Side-chain preferences of a nanobody against a HicB family antitoxin

The target is a HicB family antitoxin from a type II toxin-antitoxin system of Atribacterota, possibly just one domain of the protein. Its sequence: MGYWAVVEKREKEFYACFPDIVDLEVRSKTIEEIKVLLKESLAERLQFLNKTDKPRPIARFNPTAQTTNPKKIPLYVFEFLYIKTE

The starting binder was a 126-residue nanobody (VHH): QVQLQESGGGLVQPGSSLRLSCAASGFTFLLRGMHWVRQAPGKGPEWVSIINHTGDETNYATSVKGRFSISRDNPSKTLYLQMNSLRPEDSAVYYCARNKAYGDNTEGSLGAIDYRGQGTQVTVSS

This is the structural model for those sequences.
């Protein structure tokens, strides 16, 4: 079980987010740290939702399937990363 | 239950130094960049400084560069602002603030902030 993240390469940094998770943004100069921050920030968000008795976001986005382009996804995608929830 | 609690403000003479502290709780401090912002009476807020999540990169407003130093201690979840060579125009309420994005960001702006504390008063007068 997990969520897909979208990574954009910007001029001086990488930016990443999860299309299915609002208000979660990750930035770093290296893709290696992006992967770490994505995993840790997801864990923090899911722990918070569990402790406040709120449901997990529904994992609707899948870049390997035929889907419509979600409005919040950056147009210049560098990489898709699947982040497992354990 | 995000909490940011500033302390260390006071009334000082021009040329003095002060060290502000900010105790953070309710979030994973080591994942977030942090800011200092100040607001003088009757003026809009002014961004002062940013430090990234690891503490290895910083940036400052030109008005304080060379006089102020931002630092953090991730084990104690504490942010600091060392203020040297204080001037009357530095008088303001100083706020500790959390960066909206996770990870590395040293381009400071008010728009990058998602939470700020209650503030601590700094008054510089002769």
């Amino acid at each position: 079980m997990g969520y897909w993240a979208v990574v954009e390469k910007r001029e001086k940094e990488f930016y990443a987010c999860f299309p299915d998770i609002v208000d979660l943004e990750v930035r770093s100069k290296t893709i290696e740290e992006i992967k770490v921050l994505l995993k840790e920030s997801l864990a923090e968000r899911l722990q918070f939702l569990n402790k406040t008795d709120k449901p997990r976001p529904i994992a609707r986005f899948n870049p390997t399937a035929q889907t419509t382009n979600p409005k919040k996804i950056p147009l210049y995608v560098f990489e898709f990363l699947y982040i497992k929830t354990e | 239950q995000v909490q940011l609690q500033e302390s260390g403000g006071g009334l000082v003479q021009p040329g003095s130094s002060l060290r502000l502290s900010c105790a953070a709780s309710g979030f994973t401090f080591l994942l977030r960049g942090m800011h200092w912002v100040r607001q003088a009476p009757g003026k809009g807020p002014e961004w002062v400084s940013i430090i990234n999540h690891t503490g290895d990169e910083t940036n400052y407003a030109t008005s304080v560069k060379g006089r102020f130093s931002i630092s953090r201690d991730n084990p104690s979840k504490t942010l600091y602002l060392q203020m040297n060579s204080l001037r009357p125009e530095d008088s303001a309420v100083y706020y500790c603030a959390r960066n909206k994005a996770y990870g590395d960001n040293t381009e400071g702006s008010l728009g990058a902030i998602d939470y700020r504390g209650q503030g601590t008063q700094v008054t510089v007068s002769s």

The site on the target combines strand residues Y15, V26, R27 and S28, loop residues L24, E25 and K29, and a largely acidic helical face made of E33, L37, E40, S41 and E44. Numbering runs sequentially along each chain and follows no antibody scheme. All structures and changes in binding described here were computed, and none was measured.

The first mutant carried L30Y in CDR1, where the leucine had no consistent contact with the target. The model suggested that this edit enhanced recognition. Y30 formed a hydrogen bond to target E40, probably because its hydroxyl offered the carboxylate a donor that leucine lacks. L30Y was carried forward.

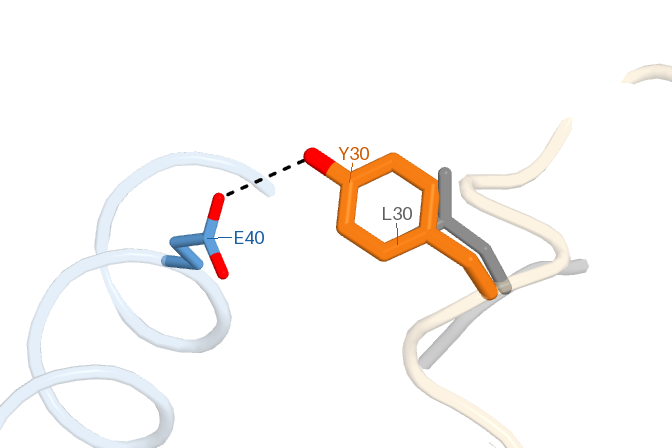
L30Y beside target E40, with the old side chain in gray, the new one in orange and target residues in blue. These views use one predicted model apiece and draw its polar contacts as dashes; the text follows the consensus of the predictions, so the two can differ.

G103Y replaced a CDR3 glycine that only grazed target R27 and L37. The predicted grip loosened greatly compared with the best design so far. No reliable pose emerged, so contacts could not explain the loss, though a ring may need more room than this turn of the loop offers. Glycine stayed.

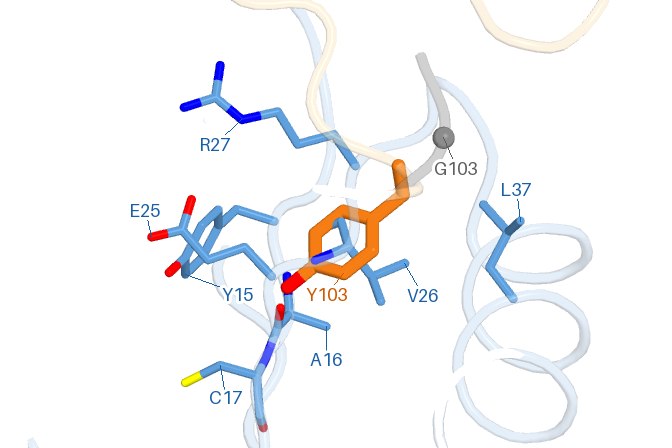
G103Y laid onto the earlier design's pose, with target residues including Y15, V26, R27 and L37.

L31V shortened a CDR1 leucine that rested against target E40. Affinity was estimated to be far lower than that of the best design so far. The mutant could not be placed with confidence. Valine, which branches closer to the backbone, may have lacked the reach to meet the helix, and the edit was dropped.

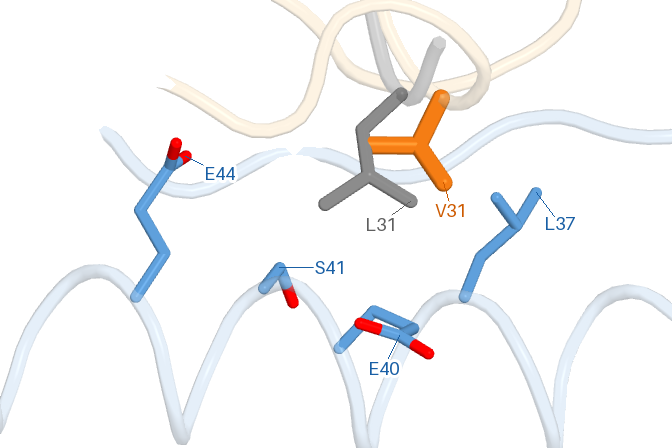
L31V with target L37, E40, S41 and E44.

E57D, in CDR2, trimmed a glutamate that formed a salt bridge with target K29. Against the best design so far, this mutant was predicted to bind tighter. D57 only brushed K29, so the contacts do not explain the gain, but the salt bridge was apparently dispensable. E57D was kept alongside L30Y.

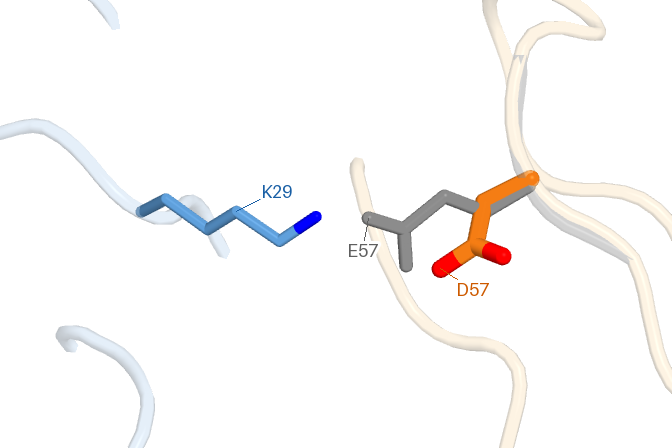
E57D next to target K29.

A101L enlarged a CDR3 alanine that sat against target E25. In the computation, this edit strongly disfavored binding and was discarded. There was no trustworthy pose to inspect. One possibility is that the extra bulk kept the neighboring binder backbone from lying along the target strand.

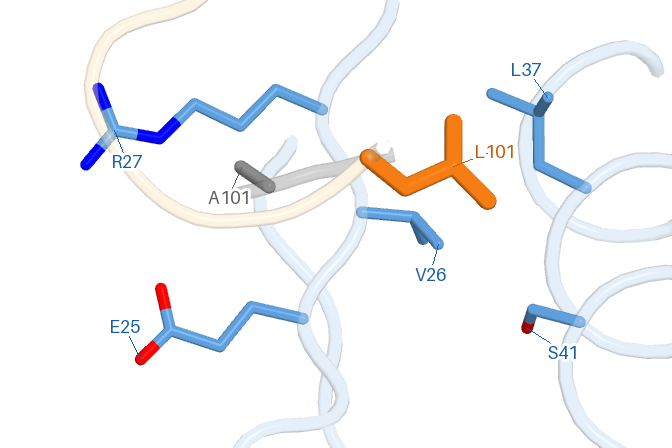
A101L among target E25, V26, R27, L37 and S41.

D104N removed the charge from a CDR3 aspartate that had a backbone-to-backbone hydrogen bond with target R27 and a salt bridge with target K29. With this edit, the complex was expected to be less stable. N104 kept the backbone bond but lost the salt bridge, and binder Y102 stopped packing against target E25. The two side chains are nearly the same size, so the missing charge was the likely cause. Aspartate was retained.

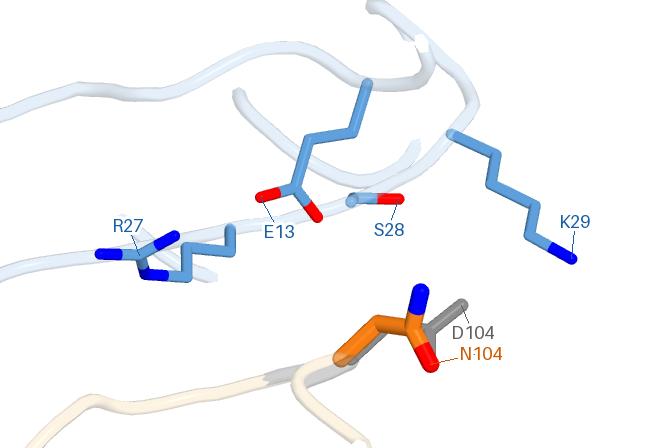
D104N with target E13, R27, S28 and K29.

N105W put a large aromatic group in place of a CDR3 asparagine that leaned on target R27. The model pointed to improved recognition of the target. W105 lay against target Y15, E25 and R27, while binder H53 gained packing with target E33 and binder Y102 lost its packing with E25. The broad indole probably helped by covering surface that asparagine could not span. N105W joined the edits carried forward.

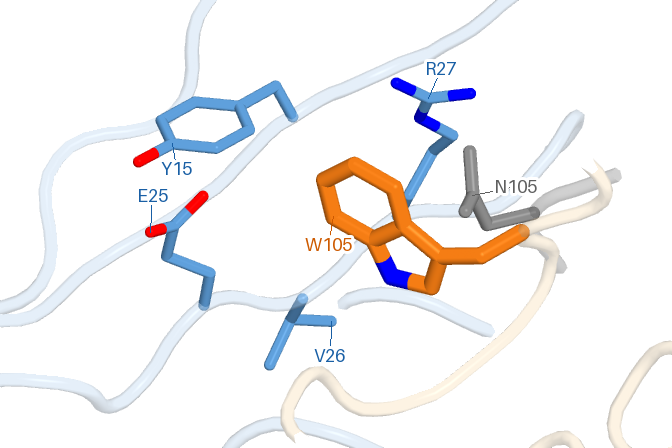
N105W with target Y15, E25, V26 and R27.

L31F returned to the CDR1 leucine lying against target E40. The modelled hold on the target became much looser. F31 touched target L37 as well as E40, but the hydrogen bonds from binder T28 to target E44 and from binder Y30 to target E40 disappeared. The ring likely nudged CDR1 out of position, costing more than its added contact was worth. Leucine stayed.

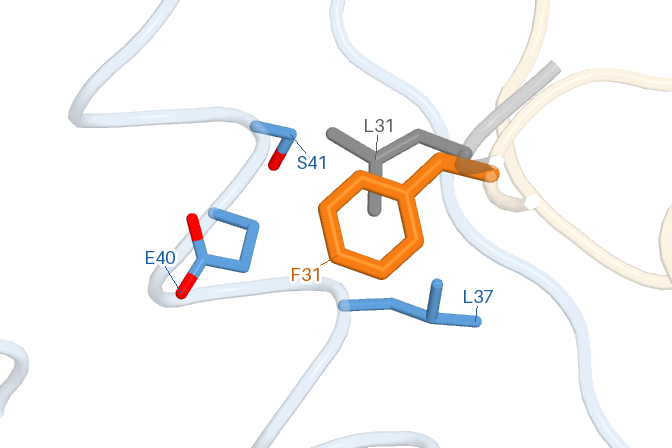
L31F near target L37, E40 and S41.

Y102H changed a central CDR3 residue. The tyrosine nestled against target L24, V26, S41 and E44, hydrogen bonded to E44, and paired its backbone with those of target E25 and R27. The mutant's estimated affinity fell far below that of the best design so far. H102 kept only the contact with S41, and binder T28 and Y30 lost their hydrogen bonds to the helix. New packing of binder L31 on target L37 and binder W105 on target V26 did not compensate. Histidine was probably too short to tie strand and helix together, and it was not kept.

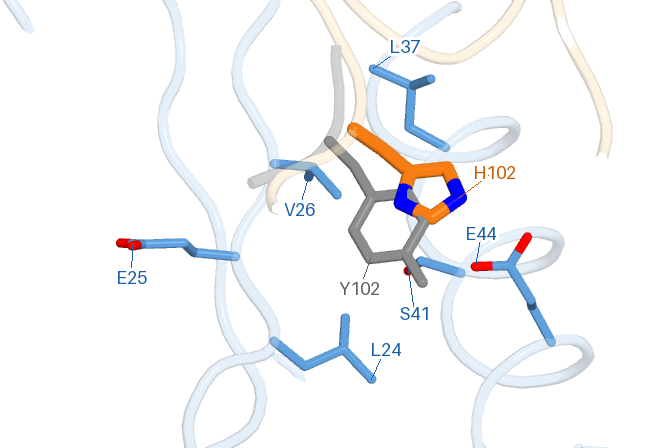
Y102H among target L24, E25, V26, L37, S41 and E44.

D57W swapped the CDR2 aspartate, which only skimmed target K29, for tryptophan. Compared with the best design so far, the mutant was predicted to bind much more weakly. W57 found no lasting contact, and packing was lost between binder H53 and target E33 and between binder W105 and target Y15. Since aspartate also beat glutamate, a short acidic side chain may fit best near this lysine. D57 remained.

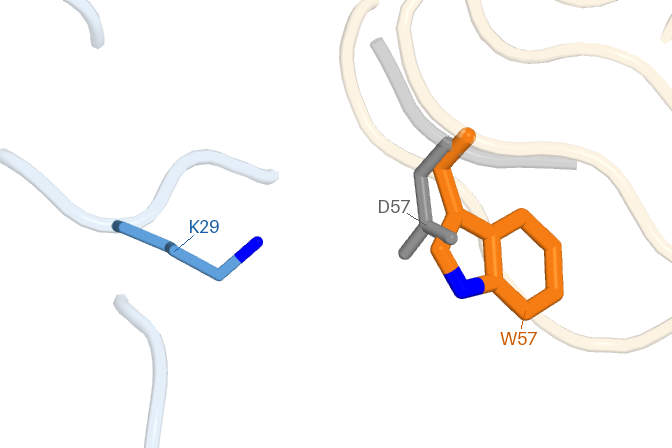
D57W beside target K29.

Y102N put a small amide in place of the tyrosine that spanned the target's strand and helix. The edit was computed to work heavily against binding and was dropped. The nanobody adopted a different pose, with N102 touching target E25 and making a backbone hydrogen bond to target R27. This suggests that the tyrosine side chain helped set the whole binding orientation.

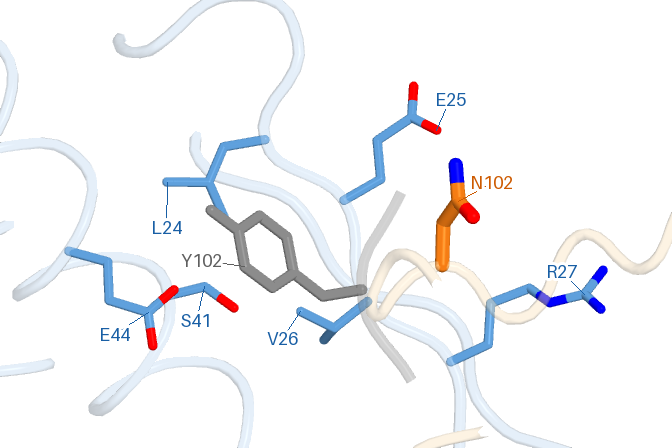
Y102N with target L24, E25, V26, R27, S41 and E44.

H53M replaced a CDR2 histidine that both hydrogen bonded to target E33 and packed against it. The resulting complex was expected to be far less stable. No dependable pose was found. Methionine cannot donate a comparable hydrogen bond to a carboxylate, which may account for the loss, and histidine stayed.

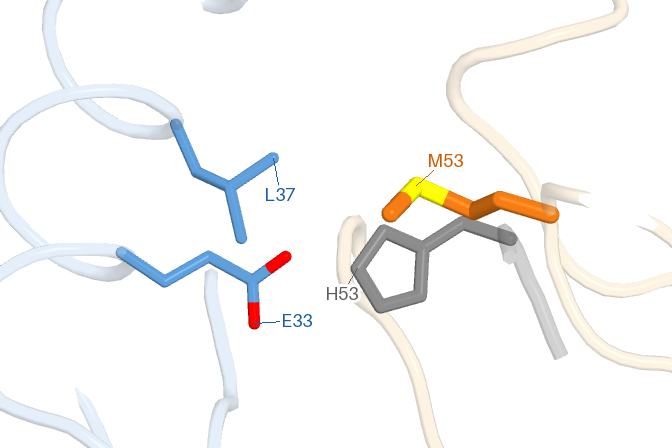
H53M near target E33 and L37.

Y102R introduced a positive charge where the tyrosine lay among target L24, V26, S41 and E44. The model indicated that this severely hindered recognition, and it could not settle on a pose. Arginine might in principle pair with E44, but like histidine and asparagine it presumably could not reproduce the fit of a hydroxyl-tipped aromatic ring. The edit was set aside.

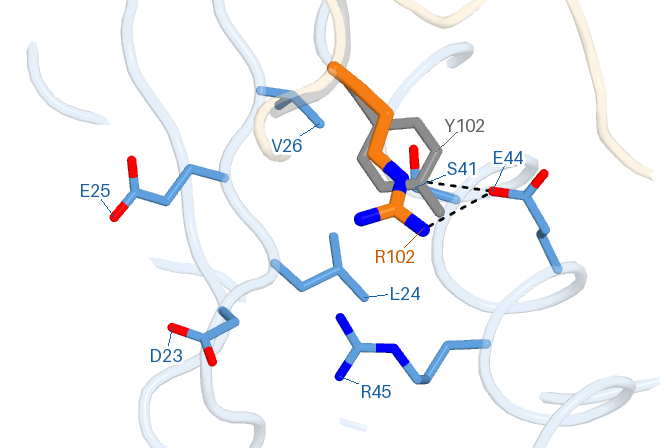
Y102R with target residues including L24, V26, S41, E44 and R45.

L31K placed a lysine at the CDR1 position where leucine met target E40. The predicted grip slackened sharply, and no convincing placement remained. An opposite charge near the acidic helix was evidently not enough. Together with the valine and phenylalanine results, this suggests a need for a nonpolar side chain of leucine's particular shape, and L31 was left in place.

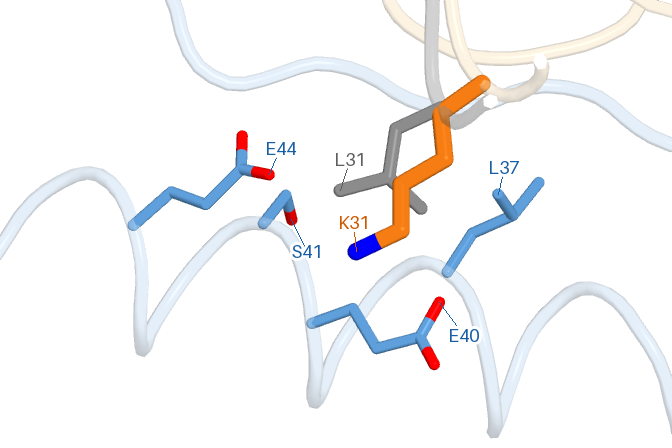
L31K with target L37, E40, S41 and E44.

E107R reversed the charge of a CDR3 glutamate that, in the best design so far, formed a salt bridge with target R27. Affinity was estimated to be much lower than that design's. R107 had no stable contact with the target, and binder H53 lost its packing against target E33. Replacing an attraction to R27 with a like charge was the probable cause. Glutamate was retained.

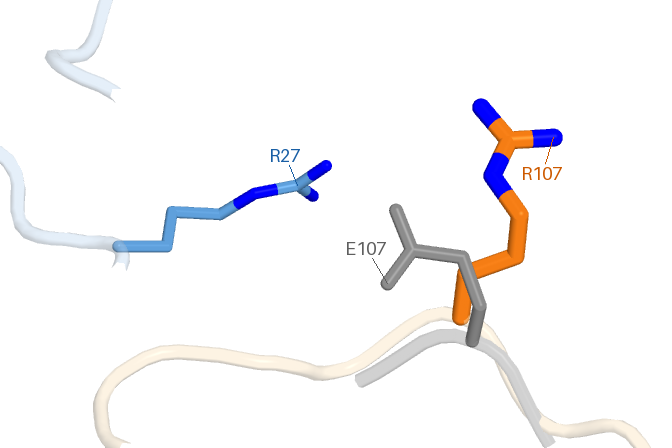
E107R beside target R27.

W105Y put a smaller aromatic in place of the tryptophan covering target Y15, E25 and R27. Set against the best design so far, this mutant had far weaker predicted binding. Y105 reached only R27, as asparagine had. Binder D57 gained a salt bridge with target K29, but binder E107 lost its bridge to R27 and binder H53 its packing on target E33. The full breadth of the indole seemed to matter, so tryptophan stayed.

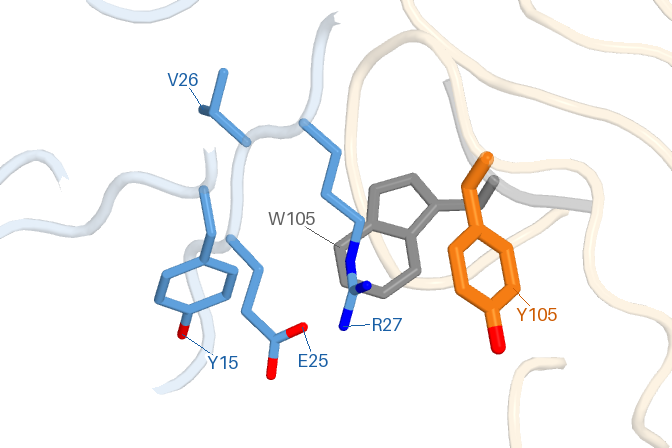
W105Y with target Y15, E25, V26 and R27.

The best design overall combined L30Y, E57D and N105W. It was predicted to bind far better than the start, with a confidently modelled interface. Its sequence: QVQLQESGGGLVQPGSSLRLSCAASGFTFYLRGMHWVRQAPGKGPEWVSIINHTGDDTNYATSVKGRFSISRDNPSKTLYLQMNSLRPEDSAVYYCARNKAYGDWTEGSLGAIDYRGQGTQVTVSS

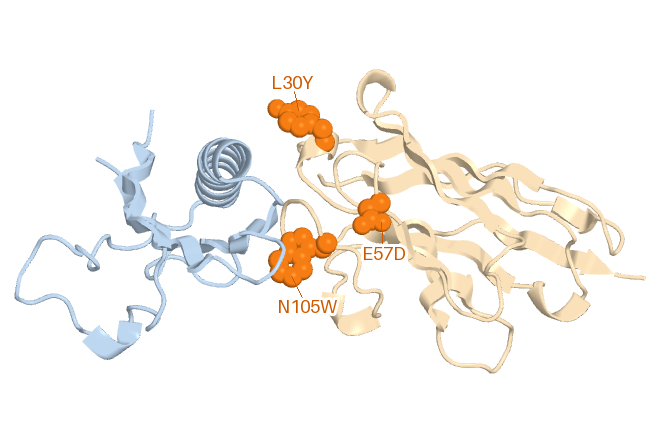
The whole final complex, with the target in pale blue, the binder in pale orange and the side chains that differ from the start as orange spheres.

For this target, the predictions favor a CDR3 that pairs its backbone with target E25 and R27 through binder positions 102 and 104. They favor tyrosine at 102 to link the strand to the helix, small residues on either side at 101 and 103, and tryptophan at 105 to cover target Y15, E25 and R27. Acidic side chains at binder 104 and 107 complement target K29 and R27.

Along the acidic helix, the predictions favor hydrogen bond donors, with binder Y30 facing target E40 and binder H53 facing target E33, plus leucine at 31 for packing. In the final model, binder T28 hydrogen bonded to target E44 and binder R32 formed a salt bridge with it, though neither position was varied. At binder 57, aspartate was preferred despite making little contact.

The changes to avoid, by these predictions, are bulk at binder 57, 101 or 103, loss of the negative charge at 104 or 107, and a nonpolar replacement at 53. Even conservative-looking swaps at 31, 102 and 105 were strongly disfavored, so the exact shape of those side chains appears to count as much as their chemical class.